# Substitutions in a nanobody against a Streptomyces EFG/EF2 domain protein

The surface covered by the binder was a patch of strands, loops and helix, where prolines, a leucine and aromatic rings lay among acidic side chains. It belonged to a Streptomyces protein containing a translation elongation factor EFG/EF2 domain.

Target sequence: MTTAAEPFRFPPEPVRNVRIRHLCQTSCGGPFAIVTLDFEPLPDEEFAPVAFDWPVRDRQRNRDLSGRYHYPREWLPDDLAQALEEGVAQALRALPADIRPAAWCTVTEAVWHEVDSHERGFRQAGAMAVREALRRCGR

Starting nanobody: QLQLVESGGGLVQAGGSMRLSCAASGFDGVLLYGWHRQAPGKQRELVAKILARKTKYDDSVKGRFTISRDNTKNTVYLQMNSLKVEDTAVYYCAADIWLDGGWTQYWGQGTQVTVSS

This is the structural model for those sequences.
Amino acid sequence: MTTAAEPFRFPPEPVRNVRIRHLCQTSCGGPFAIVTLDFEPLPDEEFAPVAFDWPVRDRQRNRDLSGRYHYPREWLPDDLAQALEEGVAQALRALPADIRPAAWCTVTEAVWHEVDSHERGFRQAGAMAVREALRRCGR
Amino acid sequence: QLQLVESGGGLVQAGGSMRLSCAASGFDGVLLYGWHRQAPGKQRELVAKILARKTKYDDSVKGRFTISRDNTKNTVYLQMNSLKVEDTAVYYCAADIWLDGGWTQYWGQGTQVTVSS
Repeated sequence: MTTAAEPFRFPPEPVRNVRIRHLCQTSCGGPFAIVTLDFEPLPDEEFAPVAFDWPVRDRQRNRDLSGRYHYPREWLPDDLAQALEEGVAQALRALPADIRPAAWCTVTEAVWHEVDSHERGFRQAGAMAVREALRRCGR
Repeated sequence: QLQLVESGGGLVQAGGSMRLSCAASGFDGVLLYGWHRQAPGKQRELVAKILARKTKYDDSVKGRFTISRDNTKNTVYLQMNSLKVEDTAVYYCAADIWLDGGWTQYWGQGTQVTVSS
């Protein structure tokens, strides 16, 4: 019996440790973005296409006030973090109609450089992470 | 295993305020938390839910109730202001976790909230 095709839900299962090394190896001034993302099914599609968790930034925005810091993994600037989220979200929204994204996205590593990192580089890294996660799901 | 323990319920006059707490233990992962309520003779209904930094509310409680979590205590709160008699119910904490290829929902035992006029 053929039912109406249910779209592929991304991710159908947890896809963990999606590491992107988006680096320029010359002295061209970037990009420099090293990120590791987990993609897990969302428990509630009202939060689709994606909800973000940032354990690496969850110490009061990397303030050095008697809190524990894991810099640089916890000290990503707000504009770079926002760019990473935008890159992921934009890539998910651009997926074909037969792919329905509903993802819990956890950022477990983010390494940046004061000079070589920029918003475009982190946005690209986010998109690259989505493409790699899809590839691991056979897409 | 994940355990959820609600506290903070009781008797309150209409117009008053009350804060419910839900302490989670036995799981170190990420949780989708929710508060639900069940009035006598009614079906259990969602009141509010929180996932990471995002919240959602039932329309009947928007502007009066606030869900929040304390990142350091594994505790979720429901602040209830401007309480009405129709808010009388047993309030349940719920949490969803990812286990073995699926999401599993856990429930607390509930705490009674009674709003008198």

All structures and binding effects described here were inferred by computation, not observed. Residues are numbered sequentially along each chain rather than by an antibody scheme. The starting nanobody, the first running best, could not be placed reliably on the target, so its contacts were unknown.

## Step 1: Leu51 to Met

Binder Leu51, in CDR2, became the more flexible methionine. The variant ranked lower than the start. Neither side chain had dependable contacts to explain why.

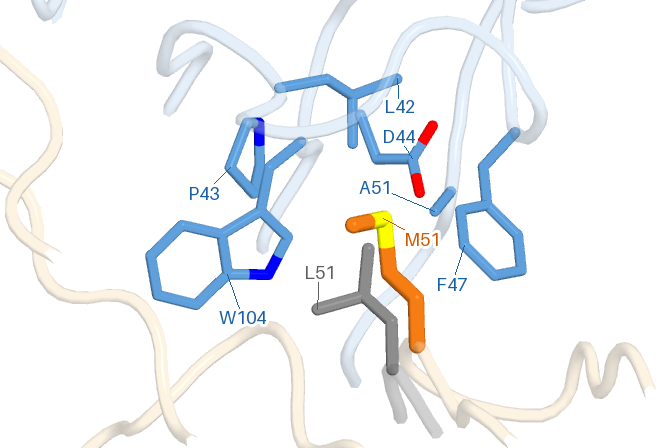
Binder Leu51 to Met, with the old side chain gray, the new one orange, and target residues including Leu42, Phe47 and Trp104 blue. These views use one predicted model apiece and draw its polar contacts as dashes; the text counts only contacts that most of the models share.

## Step 2: Lys56 to Trp

A large aromatic ring replaced the charged side chain of binder Lys56 in CDR2. Predicted affinity was lower. The pose stayed uncertain, so lost charge could not be distinguished from added bulk as the cause.

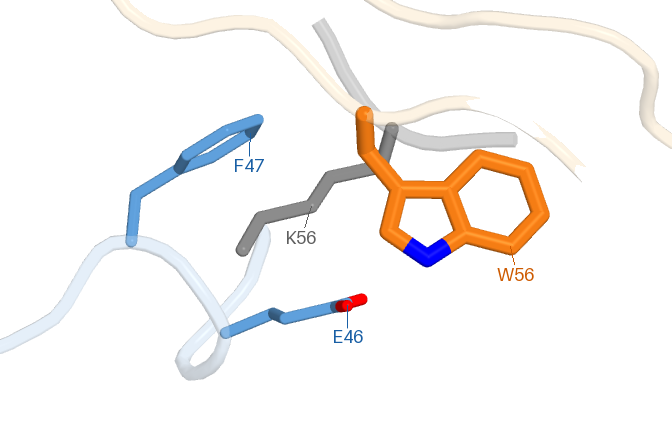
Binder Lys56 to Trp, with target Glu46 and Phe47.

## Step 3: Arg53 to Ser

Binder Arg53, also in CDR2, was shortened to serine. This came out behind in the prediction, with no settled pose. Giving up a positive charge may have been costly against an acidic surface.

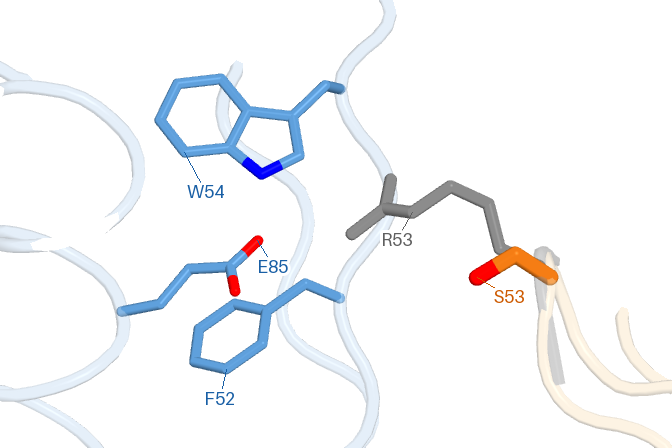
Binder Arg53 to Ser, with target Phe52, Trp54 and Glu85.

## Step 4: Leu32 to Gln and Lys56 to Arg

Binder Leu32 in CDR1 became polar glutamine, while Lys56 kept its charge as arginine. The pair was inferior to the start by the score. No contacts could be assigned, and neither substitution could be blamed alone.

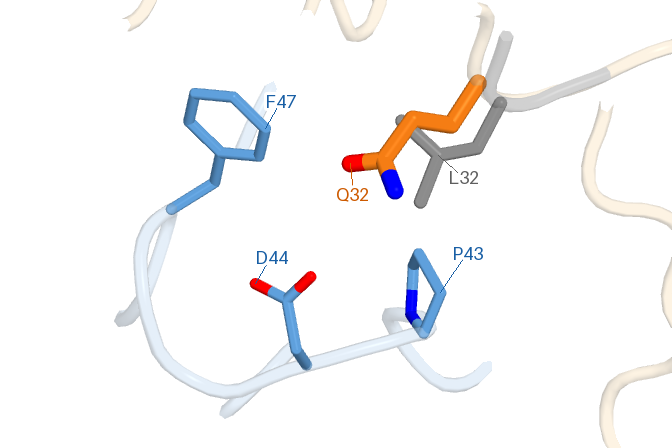
Binder Leu32 to Gln, with target Pro43, Asp44 and Phe47.

## Step 5: Leu51 to Val

Valine, shorter and branched nearer the backbone, took the place of binder Leu51. The substitution was computed to be unfavorable, and the unresolved interface offered no reason.

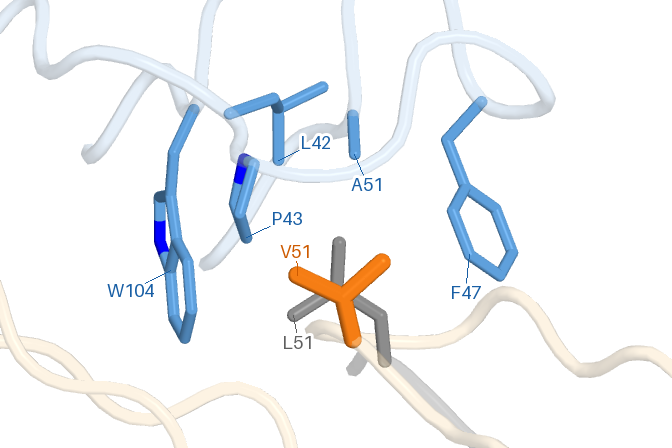
Binder Leu51 to Val, with target Leu42, Pro43, Phe47 and Trp104.

## Step 6: Thr55 to Leu

Binder Thr55 in CDR2 traded its small hydroxyl-bearing side chain for a hydrophobic one. The design ranked lower, without a trustworthy placement to account for it.

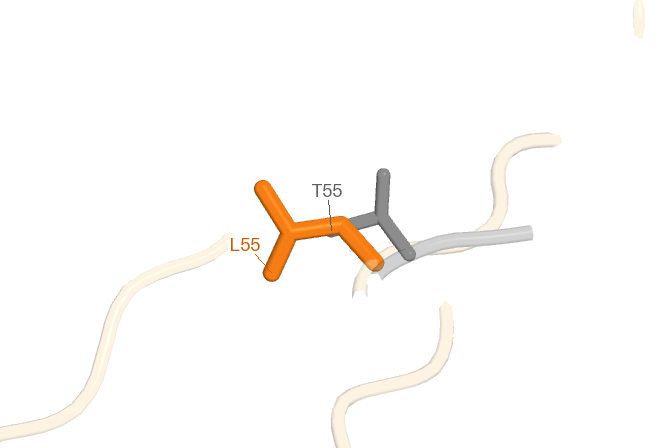
Binder Thr55 to Leu, with no target residue near enough to be drawn.

## Step 7: Lys49 to Trp

Tryptophan replaced binder Lys49 in CDR2. Predicted affinity was lower than for the start. Contacts remained undefined, although a neutral ring plausibly suited the acidic patch less well than an amine.

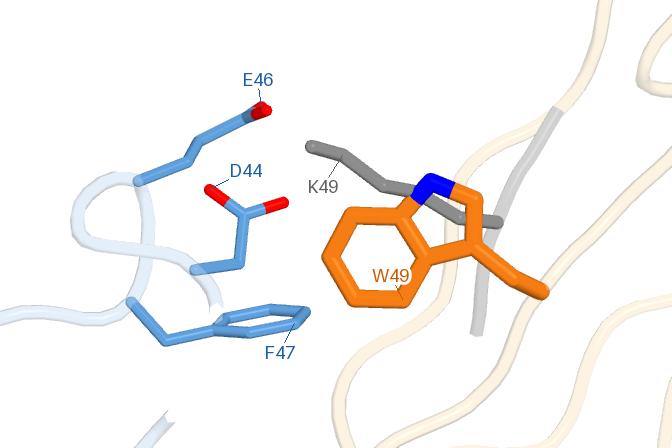
Binder Lys49 to Trp, with target Asp44, Glu46 and Phe47.

## Step 8: Val30 to Phe and Leu32 to Phe

Two aliphatic residues of the binder's CDR1, Val30 and Leu32, both became phenylalanine. The variant came out behind in the prediction. The rings may have crowded the loop, but there was no firm pose to check this against.

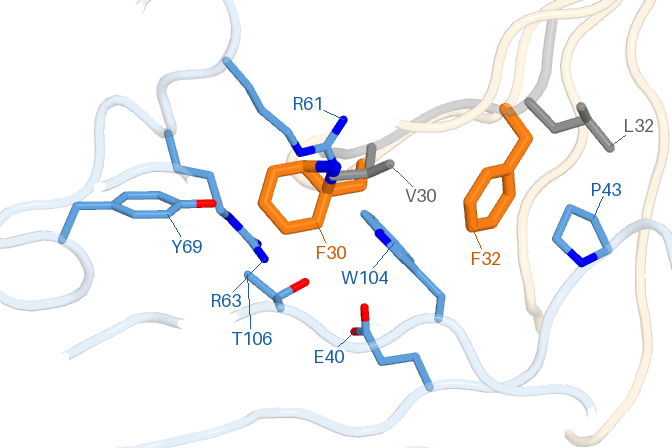
Binder Val30 to Phe and Leu32 to Phe, with target residues including Glu40, Pro43 and Trp104.

## Step 9: Leu51 to Gly

Binder Leu51 lost its side chain altogether. By the score, the result was inferior. Its placement was unreliable too, and the backbone freedom of glycine may have loosened CDR2.

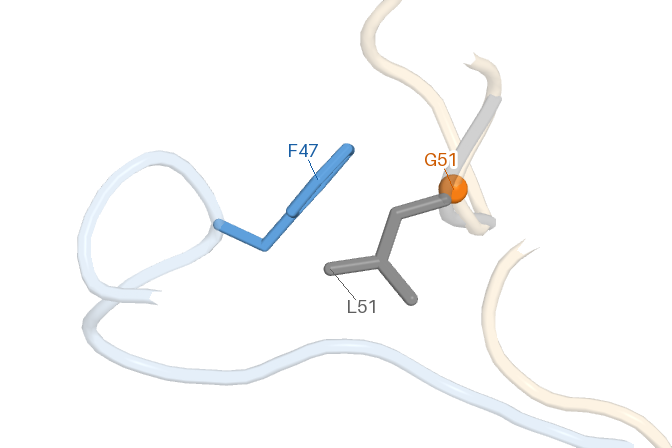
Binder Leu51 to Gly, with the old binder overlaid on the new pose and target Phe47 drawn.

## Step 10: Lys49 to Gly and Arg53 to Ser

The binder gave up two positive charges, at Lys49 and Arg53. The pair ranked lower, leaving the start as the running best. No interface was resolved, but the result agreed with steps 3 and 7 in suggesting that these charges were useful.

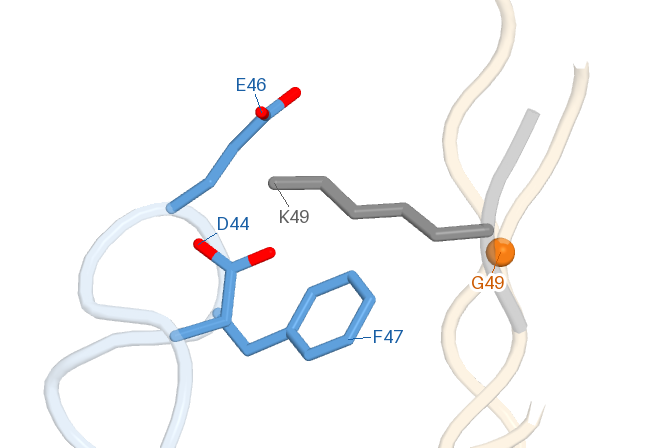
Binder Lys49 to Gly, with target Asp44, Glu46 and Phe47.

## Step 11: Val30 to Pro and Trp103 to Phe

Binder Val30 in CDR1 became proline, and binder Trp103 in CDR3 became phenylalanine. Neither old residue had known partners. Predicted affinity was higher, and this design became the running best.

The nanobody now had a credible pose, with its Pro30 against target Trp104 and its Phe103 across target Pro41, Leu42 and Pro43. Proline rings pack well against aromatic faces, and each substitution made such a pairing. Proline may also have stiffened CDR1, though the two contributions could not be separated.

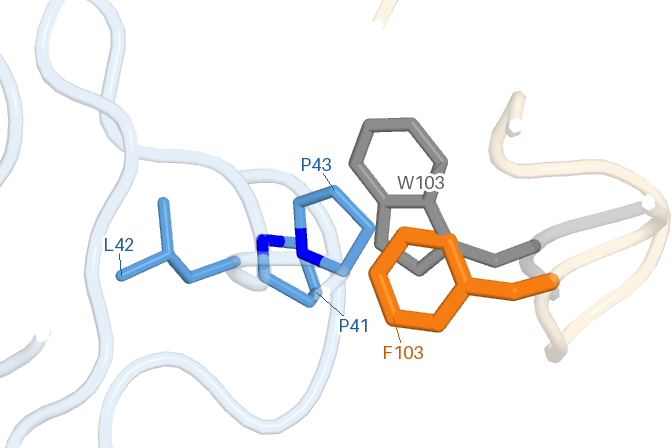
Binder Trp103 to Phe, with target Pro41, Leu42 and Pro43.

## Step 12: Leu31 to His and Leu32 to Phe

Binder Leu31, which grazed target Trp104, became histidine. Binder Leu32, which rested on target Pro43 and Phe47, became phenylalanine. The variant ranked far lower than the running best.

The pose became uncertain again. Two rigid rings may have fitted poorly where leucines had been accommodated. Phenylalanine at binder position 32 had also featured in step 8, but it was never tested alone.

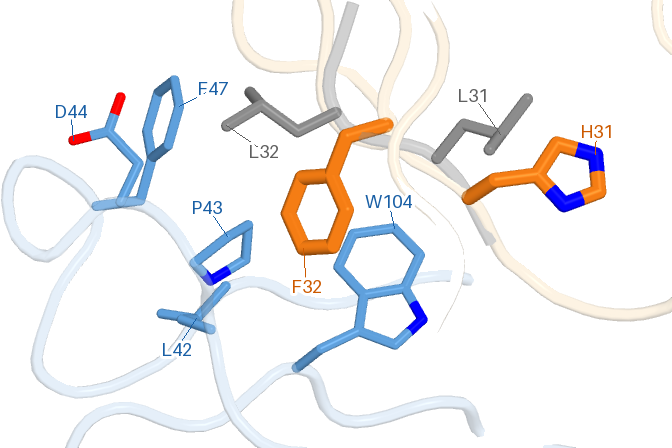
Binder Leu31 to His and Leu32 to Phe, with target residues including Pro43, Phe47 and Trp104.

## Step 13: Leu31 to Ala

Binder Leu31, in marginal contact with target Trp104, was trimmed to alanine. This came out ahead in the prediction and was carried forward.

Ala31 still only brushed that tryptophan, and binder Ala52 lost its contact with target Asp53. These contacts did not explain the gain. Possibly the leucine had been bulk that contributed little packing.

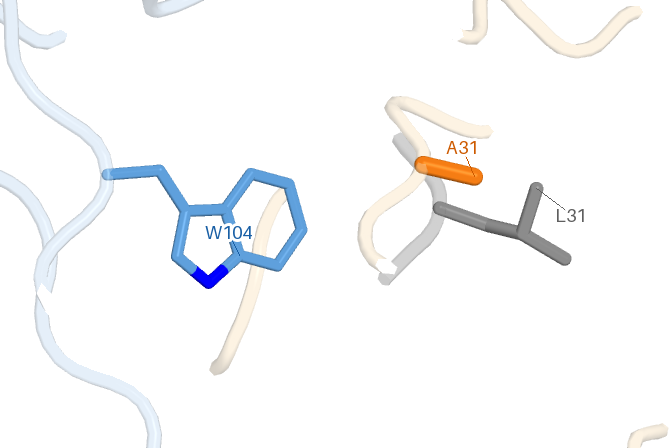
Binder Leu31 to Ala, with target Trp104.

## Step 14: Asp96 to Thr

Threonine replaced binder Asp96 in CDR3, which had only just reached target Pro43. The substitution was computed to be favorable and joined the running best.

Thr96 sat properly against that proline. Elsewhere, binder Ala52 gained contact with target Trp104, while binder Leu32 lost its packing with target Phe47. Threonine's methyl group probably suited the nonpolar proline ring better than a carboxylate did, and shedding a negative charge may have helped near an acidic surface.

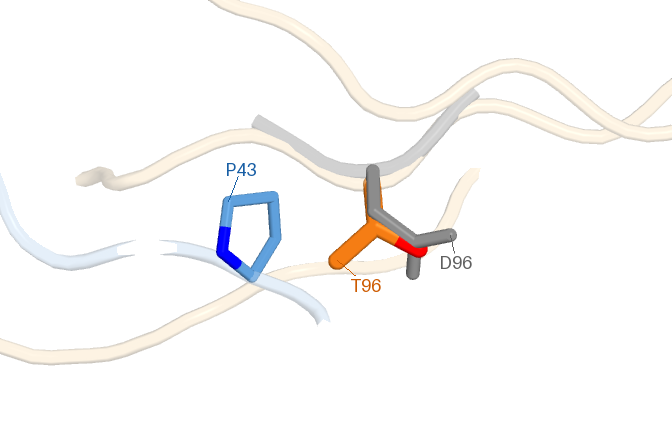
Binder Asp96 to Thr, with target Pro43.

## Step 15: Ala52 to Phe

Binder Ala52 in CDR2, which lay against target Trp104, was enlarged to phenylalanine. Predicted affinity was far lower, so alanine stayed.

The new ring reached target Phe52 and Asp53 as well as Trp104, so a wider footprint was no guarantee of a better design. Its bulk may have disturbed the seating of CDR2 or shielded the target's aspartate from water.

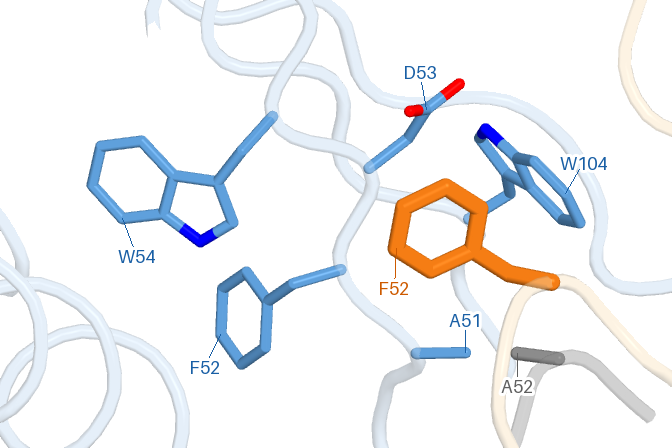
Binder Ala52 to Phe, with target residues including Phe52, Asp53 and Trp104.

## Step 16: Leu51 to Ala

Binder Leu51, in contact with target Leu42, Pro43, Phe47 and Trp104, was cut back to alanine. The design ranked higher and became the running best.

Binder Ala51 kept target Phe47 and Trp104 as partners. Binder Leu32 regained target Phe47, and binder Ala52 parted from target Trp104. The smaller side chain may have let the loops settle differently. Size alone was not a sufficient explanation, since valine and glycine, like methionine, had ranked lower here. Those were tried in the starting nanobody, however, so the benefit may have depended on the intervening substitutions.

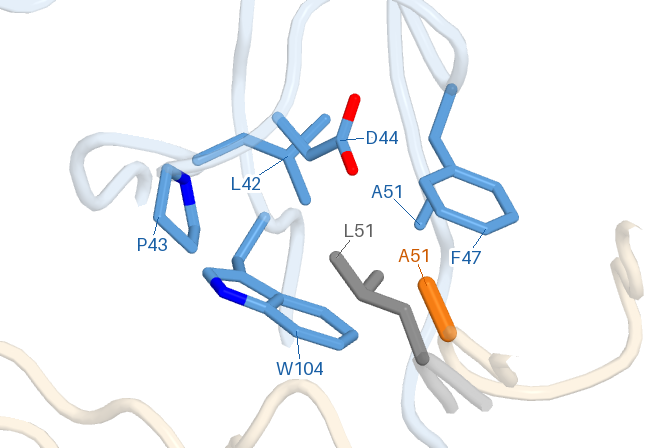
Binder Leu51 to Ala, with target residues including Leu42, Pro43, Phe47 and Trp104.

## The design with Pro30, Ala31, Ala51, Thr96 and Phe103

The overall best came from step 16 and combined Val30 to Pro, Leu31 to Ala, Leu51 to Ala, Asp96 to Thr and Trp103 to Phe. It ranked far higher than the start, and its interface was predicted with confidence.

Final nanobody: QLQLVESGGGLVQAGGSMRLSCAASGFDGPALYGWHRQAPGKQRELVAKIAARKTKYDDSVKGRFTISRDNTKNTVYLQMNSLKVEDTAVYYCAATIWLDGGFTQYWGQGTQVTVSS

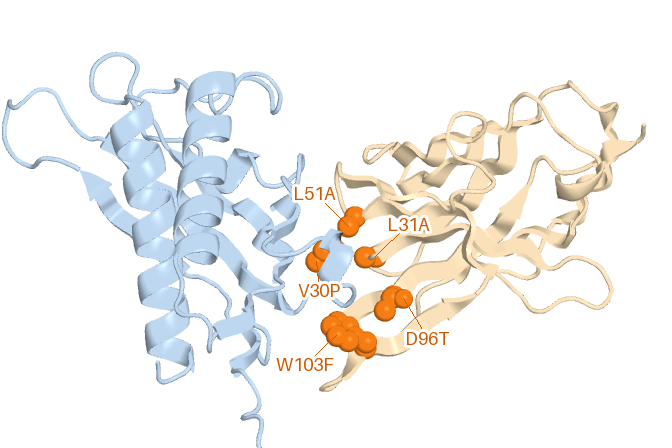
The whole final complex, with the target pale blue, the binder pale orange and the side chains that differ from the start as orange spheres.

## What this target wanted from a binder

The predictions favored compact side chains against the target's aromatic rings. Binder Pro30 met target Trp104 and Glu40, binder Ala51 met target Phe47 and Trp104, and binder Leu32 covered target Pro43, Asp44 and Phe47. Over the target's prolines, they favored a neutral threonine and aromatic rings in CDR3. Binder Thr96 touched target Pro43, binder Phe103 spanned target Pro41 to Pro43, and binder Trp98, which was never varied, lay on target Glu13, Pro14 and Pro41.

They also favored keeping CDR2 positively charged. In the final model, binder Lys49 formed salt bridges with target Asp44 and Glu46, and binder Arg53 formed one with target Glu85. Binder Lys56 lay along target Glu46 and Phe47. Binder Lys54, also never varied, touched target Phe47 and hydrogen-bonded to the backbone of target Val50.

The changes to avoid, by these predictions, were removing the charge at binder positions 49, 53 or 56, placing a large ring at 52, and putting leucine at 55. Paired aromatic substitutions in CDR1 also fared poorly, as did every variant that replaced binder Leu32. At binder positions 31 and 51, alanine was preferred to leucine once the nanobody had a defined pose.